# Designing a nanobody against a Streptomyces DUF3558 protein

The target is a DUF3558 domain-containing protein from Streptomyces: MIVARSTRAVAAVLAAGILVAGCSDEKEKATTASEMPERLCWGAFDAKTVAPLLGSGKKITEDTRDAFSLAADLDKITCRVQLDGATVMTAFAQRKPLGSDAFWQGYDSLHPDKLDMGRKGLVWDGGAALLYTCRTPTDSFELELRIDNGPASMDSAKAKALNTQLIKDFQDSTRKQLNCPS

The starting binder is a nanobody, numbered sequentially along its chain: QVQLQESGGGLVQPGGSLRLSCAASGRNFNEYTTGWFRQAPGKGREFVASIAPRSDSTDYTDSVKGRFTISRDNAKNTMYLQMNNLKPEDTATYYCARAPLFMGIFDDDDPDHWGQGTQVTVSS

All structures and binding outcomes here are computed predictions, and none has been measured.

## CDR1, CDR3 and the target's strands

Binder Ser57 has no steady contact, while Leu101 rests against target Phe92 and Glu144. Good or bad for predicted binding: serine 57 to tyrosine with leucine 101 to alanine?

Bad, so the starting design stays. The variant cannot be placed reliably on the target. Alanine probably leaves bare a surface that leucine covered, though neither mutation is tested alone.

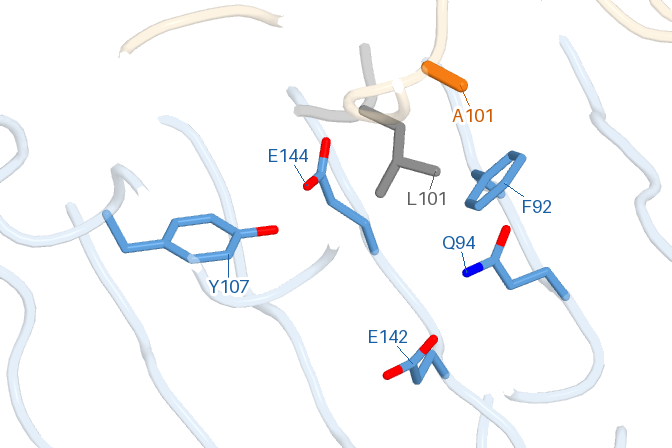
Leucine 101 to alanine near target Phe92 and Glu144, with the old side chain gray, the new one orange and target residues blue. These views use one predicted model apiece and draw its polar contacts as dashes; some don't hold up in repeat predictions, and the text doesn't count them.

Binder Tyr32 touches target Arg146 and hydrogen-bonds to Asp148, while binder Phe102 meets target Phe103. Is tyrosine 32 to valine with phenylalanine 102 to isoleucine worth pursuing?

No, it is predicted to bind worse than the start. No dependable pose emerges, so the loss of aromatic packing is only a possible cause.

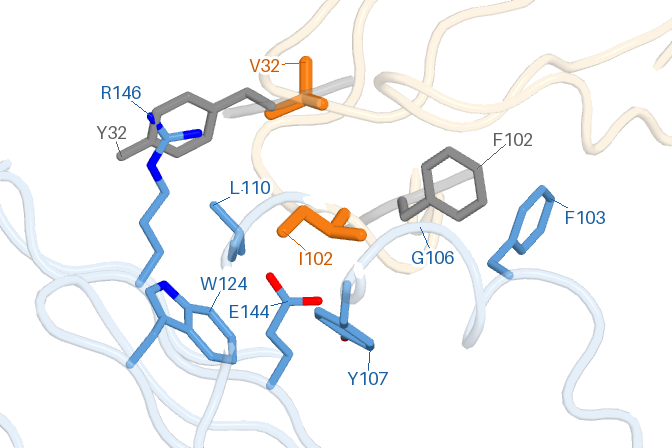
Phenylalanine 102 to isoleucine and tyrosine 32 to valine, with target Phe103 and Arg146.

Binder Arg98 forms a salt bridge with target Asp148, adding to the contacts of binder Tyr32 and Leu101. Does a design with tyrosine 32 to tryptophan, arginine 98 to tyrosine and leucine 101 to tyrosine gain or lose predicted affinity?

It loses predicted affinity, and its placement is uncertain. Three bulky new aromatic side chains may be hard to accommodate.

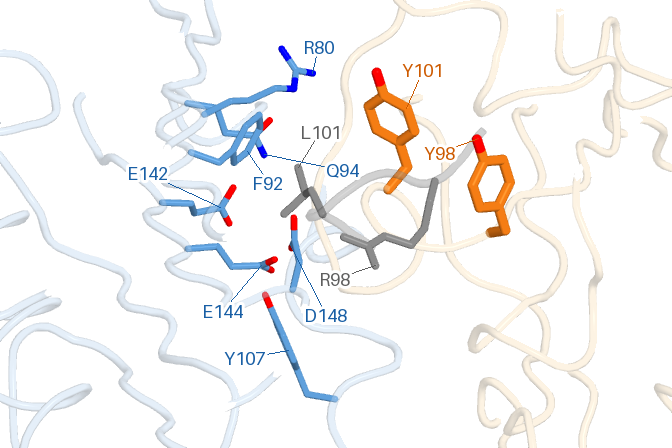
Leucine 101 to tyrosine and arginine 98 to tyrosine, with target Phe92 and Asp148.

Binder Glu31 and Pro100 touch target Leu110 and Thr90 respectively, and both backbones hydrogen-bond to target Arg146. Is glutamate 31 to proline, with arginine 98 to proline and proline 100 to histidine, expected to bind worse than the start?

Yes, worse, and without a reliable pose. The new prolines restrict the backbone and may distort the loops.

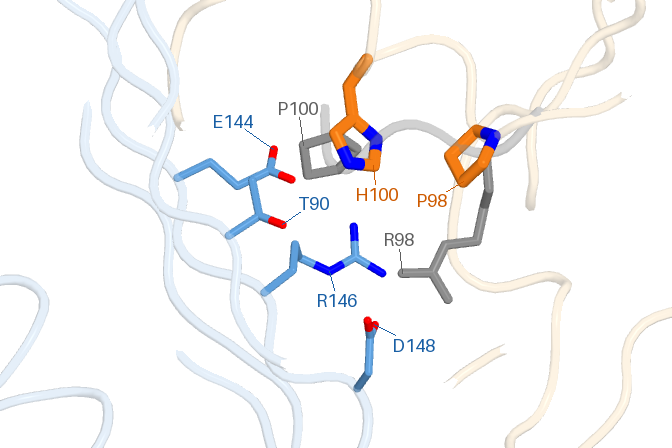
Proline 100 to histidine and arginine 98 to proline, laid onto the earlier pose near target Thr90 and Asp148.

Binder Tyr32 and Pro100 both lie against target Arg146, and binder Leu101 against target Phe92. Do tyrosine 32 to arginine, proline 100 to glutamate and leucine 101 to tyrosine tend to improve or spoil modelled binding?

Together they tend to spoil it. The pose is unresolved, but new charges may be costly where neutral side chains packed.

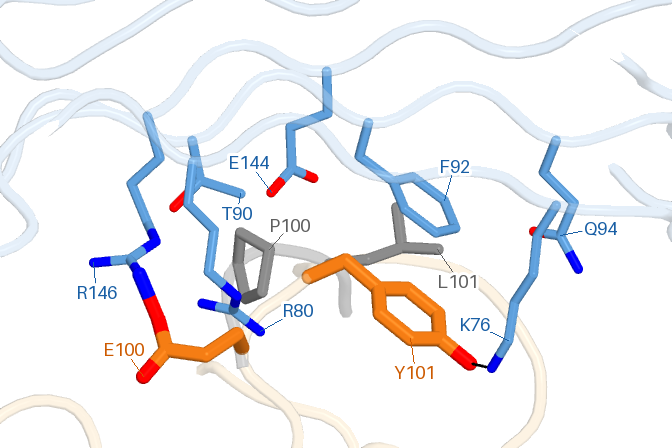
Leucine 101 to tyrosine and proline 100 to glutamate, with target Phe92 and Arg146.

Say we engineer proline 100 to threonine and leucine 101 to phenylalanine, where the binder covers target Thr90 and Phe92. Gain, loss, or no real change in predicted binding?

Loss. No trustworthy pose shows why, though hydrophobicity alone may not suffice at binder position 101.

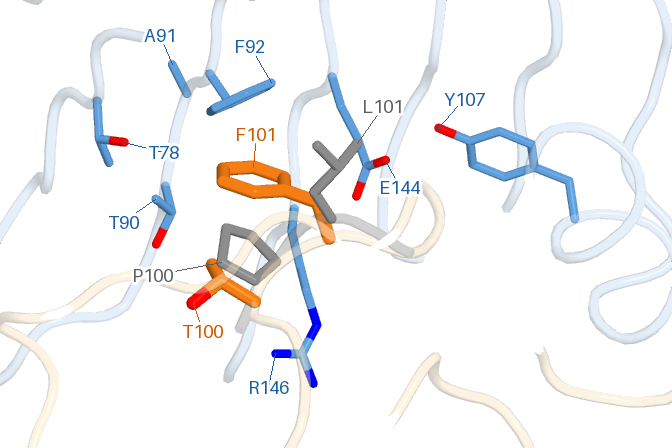
Leucine 101 to phenylalanine and proline 100 to threonine, with target Thr90 and Phe92.

The same binder pair also touches target Arg146 and Glu144. Good or bad for predicted binding: proline 100 to glutamate with leucine 101 to methionine?

Bad, again with uncertain placement. The loop may miss proline's rigidity, leucine's branched shape, or both.

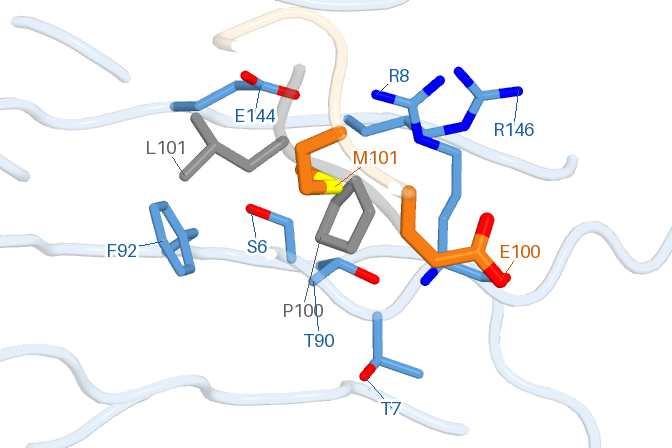
Leucine 101 to methionine and proline 100 to glutamate, with target Phe92, Glu144 and Arg146.

Binder Arg27 hydrogen-bonds to the backbone of target Ile147, while binder Leu101 covers target Phe92. Is arginine 27 to phenylalanine with leucine 101 to glycine worth pursuing?

No, predicted binding is worse, and the start remains the best design so far. There is no clear pose, but phenylalanine cannot make arginine's hydrogen bond and glycine has no side chain to pack, so either could contribute.

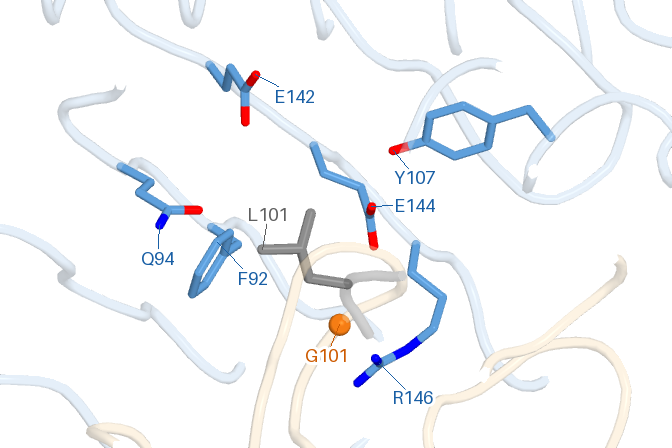
Leucine 101 to glycine near target Phe92 and Glu144.

## CDR2, CDR3 and the target's helix

Binder Phe102 and Met103 both lean on target Phe103, while binder Ser57 lacks a steady partner. Does combining serine 57 to tyrosine, phenylalanine 102 to valine and methionine 103 to leucine gain or lose predicted affinity?

It gains predicted affinity, and all three mutations carry forward. The pose shifts, and the backbones of binder Val102 and Leu103 hydrogen-bond to target Glu144. The valine meets target Gly106 and Tyr107, the leucine nestles among target Phe92, Trp104, Tyr107, Glu142 and Glu144, and the tyrosine hydrogen-bonds to target Gln105.

Compact aliphatic side chains may let the loop settle between helix and strands, outweighing the loss of binder Arg98's salt bridge. No single mutation can take the credit.

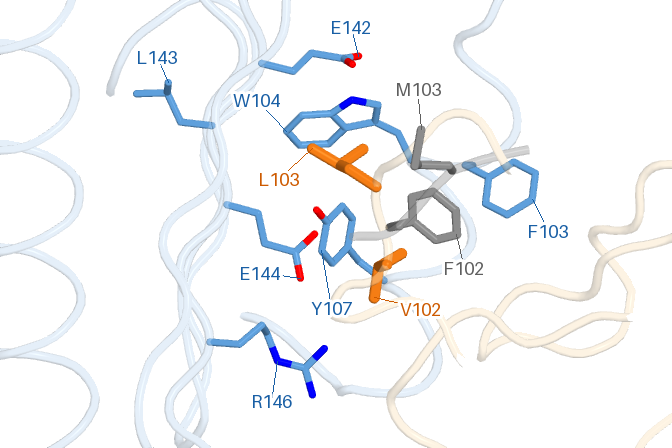
Methionine 103 to leucine and phenylalanine 102 to valine near target Tyr107 and Glu144, with the old binder laid onto the new pose.

Binder Arg54 now forms a salt bridge with target Asp108, as binder Asp110 does with target Lys76. Is arginine 54 to serine with aspartate 110 to valine predicted to bind worse than the best design so far?

No, better, and both are kept. Binder Ser54 sits against target Gly106, bonding backbone to backbone, and also hydrogen-bonds to the backbone of target Gln105. The backbones of binder Pro53 and Val110 bond to target Ser109 and Arg80 respectively. A close approach to the helix may be worth more than salt bridges, which water can weaken.

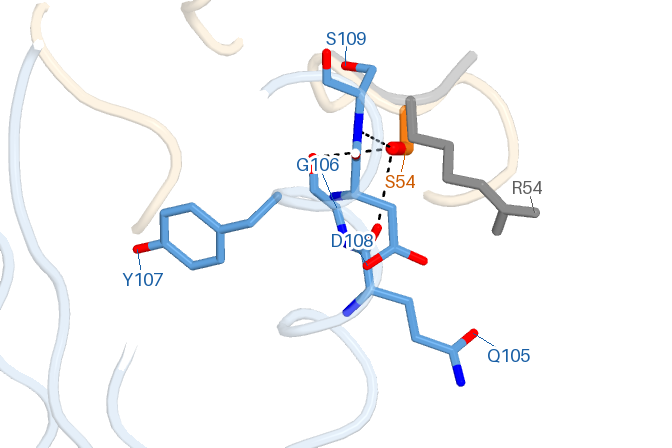
Arginine 54 to serine beside target Gln105, Gly106 and Asp108.

Binder Pro100 touches target Thr90, and binder Gly104 has no steady contact. Do proline 100 to leucine and glycine 104 to glutamine tend to improve or spoil modelled binding?

They tend to improve it, and both carry forward. The leucine reaches target Thr87, and the glutamine lies against target Phe103. Binder Asp112 trades an unfavorable closeness to target Asp148 for a salt bridge with target Arg80. Added packing and better charge pairing could both help.

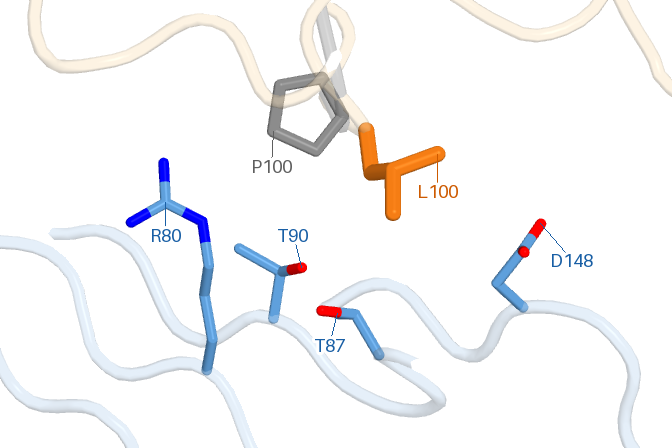
Proline 100 to leucine, with target Arg80, Thr87 and Thr90.

Say we engineer valine 102 to isoleucine and glutamine 104 to glycine, where the binder touches target Tyr107 and Phe103. Gain, loss, or no real change in predicted binding?

A large loss. Isoleucine keeps valine's contacts, but glycine gives up target Phe103, and binder Ala52 and Ser54 lose contacts with target Gly106. Glycine was present in earlier improvements, so isoleucine's extra bulk may share the blame.

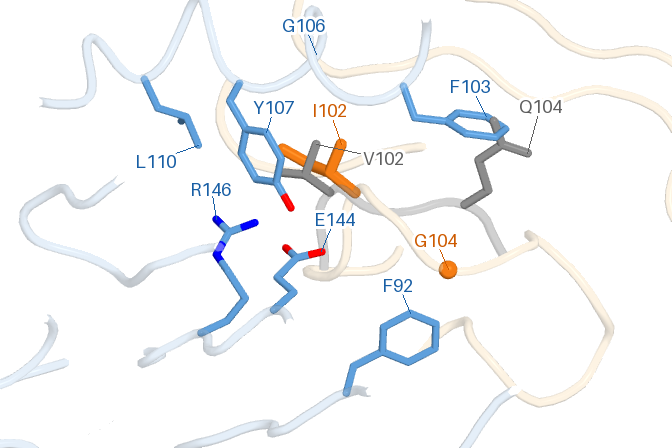
Valine 102 to isoleucine and glutamine 104 to glycine, with target Phe103, Gly106 and Tyr107.

Binder Leu103 sits among target Phe92, Tyr107, Glu142 and Glu144, while binder Phe106 has no steady partner. Good or bad for predicted binding: leucine 103 to phenylalanine with phenylalanine 106 to tryptophan?

Very bad. The pose shifts, and the new phenylalanine only grazes target Phe103, losing the backbone bond to target Glu144. The tryptophan finds no partner. The ring at position 103 is probably too large for leucine's niche.

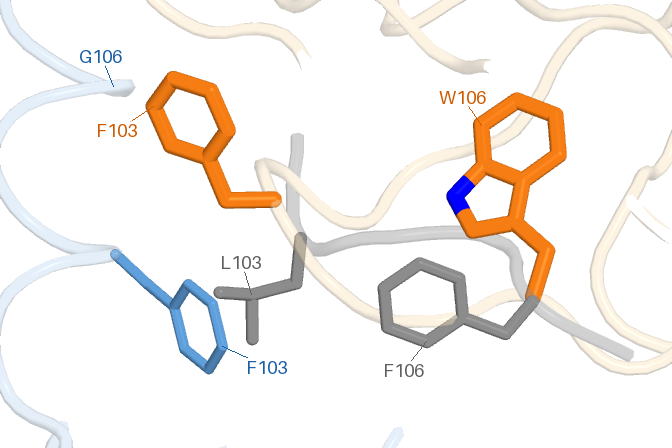
Leucine 103 to phenylalanine and phenylalanine 106 to tryptophan, with target Phe103 and Gly106 and the old binder laid onto the new pose.

## CDR1 and the surface around target Arg146

Binder Asn28 and Thr33 only brush target Asp148 and Phe103 respectively. Is asparagine 28 to arginine with threonine 33 to methionine worth pursuing?

No, it is predicted to bind worse. The arginine reaches target Asp125 and Gly126, while the methionine makes no steady contact. In the shifted pose, binder Glu31 loses its salt bridge with target Arg146 and binder Ala52 loses its packing on the helix, suggesting that the new contacts displace more useful ones.

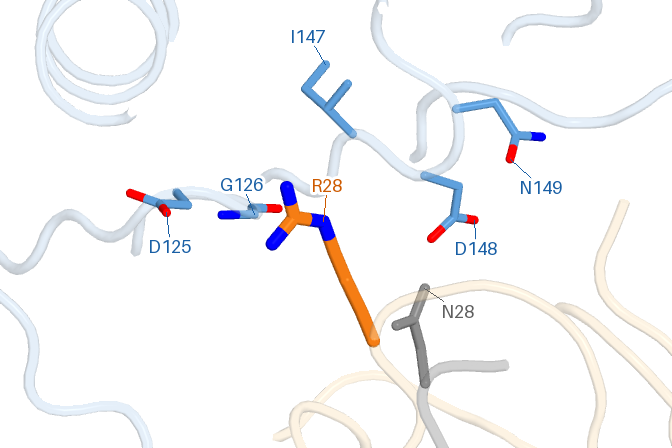
Asparagine 28 to arginine, with target Asp125, Gly126 and Asp148.

Binder Asn28 grazes target Asp148, while binder Tyr32 hydrogen-bonds to it and touches target Arg146. Does asparagine 28 to phenylalanine with tyrosine 32 to glycine gain or lose predicted affinity?

It loses a great deal of predicted affinity. Neither new residue holds a contact, and binder Ala52 and Ser54 lose contacts with the helix. An unpartnered phenylalanine may unsettle the loop, but the contacts do not single out a cause.

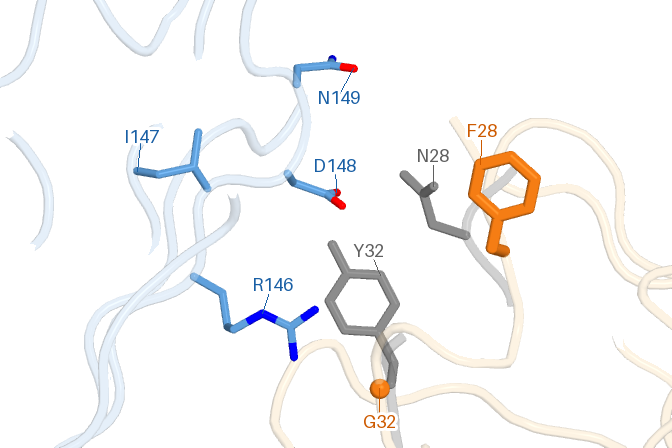
Tyrosine 32 to glycine and asparagine 28 to phenylalanine, with target Arg146 and Asp148.

Binder Glu31 touches target Leu110 and holds target Arg146 by a salt bridge and a backbone bond. Binder Leu100 touches target Thr87. Is glutamate 31 to tyrosine with threonine 33 to glycine, at the position brushing target Phe103, expected to bind worse than the best design so far?

Yes, far worse. The pose shifts, the tyrosine keeps only the backbone bond, and the glycine has no steady contact. Removing the negative charge beside target Arg146 plausibly contributes.

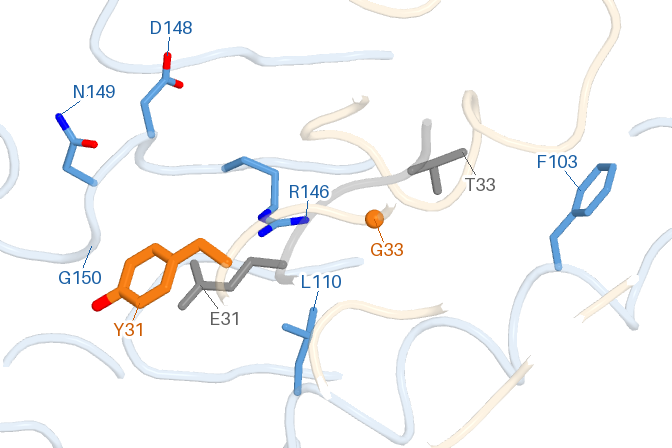
Glutamate 31 to tyrosine and threonine 33 to glycine, with target Phe103, Leu110 and Arg146.

Binder Glu31 still pairs with target Arg146, and binder Leu100 rests on target Thr87. Do glutamate 31 to histidine and leucine 100 to phenylalanine tend to improve or spoil modelled binding?

They spoil it badly. The histidine keeps only the contact with target Leu110. The phenylalanine meets target Thr90 and Arg146, but binder Ala52 and Ser54 again lose helix contacts. The missing acid, the larger ring, or both may be responsible.

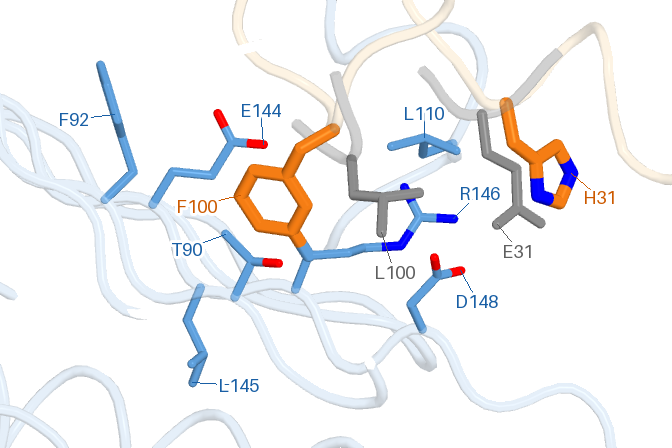
Leucine 100 to phenylalanine and glutamate 31 to histidine, with target Thr90, Leu110 and Arg146.

Binder Tyr32 engages target Arg146 and Asp148, while binder Pro111 skims target Arg80. Say we engineer tyrosine 32 to glycine and proline 111 to alanine. Gain, loss, or no real change in predicted binding?

Gain, and both are kept. The glycine has no steady contact and the alanine still only skims target Arg80. However, binder Leu100 now lies against target Arg146 and Asp148, and binder Arg27 forms a salt bridge with that aspartate, although binder Ser54 loses some hydrogen bonds.

The benefit seems indirect, perhaps from the loops resettling. The same glycine fared far worse alongside phenylalanine at position 28, so the accompanying mutation appears to matter.

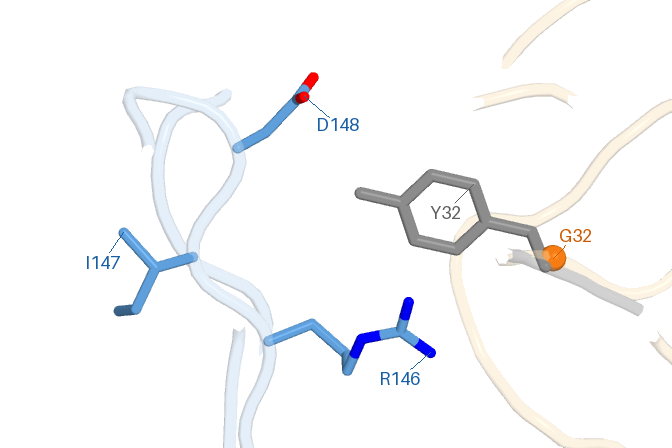
Tyrosine 32 to glycine near target Arg146, Ile147 and Asp148.

## The whole interface

This design is the best overall, with a confidently modelled interface and far better predicted binding than the start: QVQLQESGGGLVQPGGSLRLSCAASGRNFNEGTTGWFRQAPGKGREFVASIAPSSDYTDYTDSVKGRFTISRDNAKNTMYLQMNNLKPEDTATYYCARALLVLQIFDDDVADHWGQGTQVTVSS

It carries the new residues Gly32, Ser54, Tyr57, Leu100, Val102, Leu103, Gln104, Val110 and Ala111.

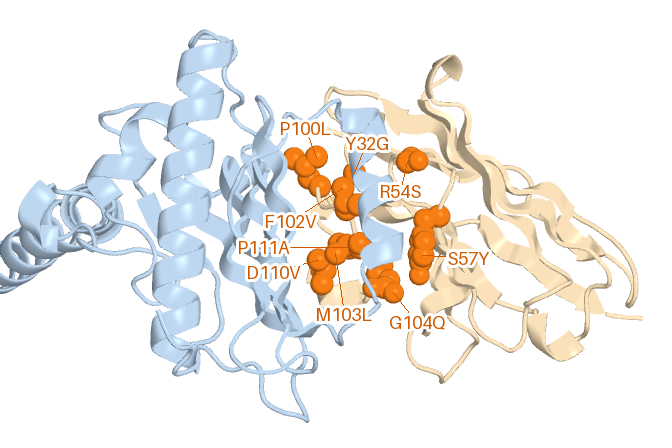
The final complex, with the target pale blue, the binder pale orange and side chains that differ from the start as orange spheres.

The predictions favor an aliphatic core in CDR3, though every preference is inferred from combined mutations. Binder Leu100 covers target Arg146 and Asp148, and binder Leu101 and Leu103 meet target Phe92. Binder Val102 fits against target Gly106 and Tyr107, with its backbone bonded to target Glu144.

Along the helix, they favor a small polar residue at binder position 54, with binder Tyr57 and Gln104 against target Phe103. At the edges, they favor binder Glu31 by target Arg146 and Leu110, binder Arg27 and Asn28 by target Asp148, and binder Asp107, Asp109 and Val110 around target Lys76.

They disfavor designs that put aromatic rings at binder positions 100 to 103, use isoleucine at 102, or replace Leu101, Glu31 or Asn28. They also weigh against new contacts that come at the cost of CDR2's close fit to target Gly106.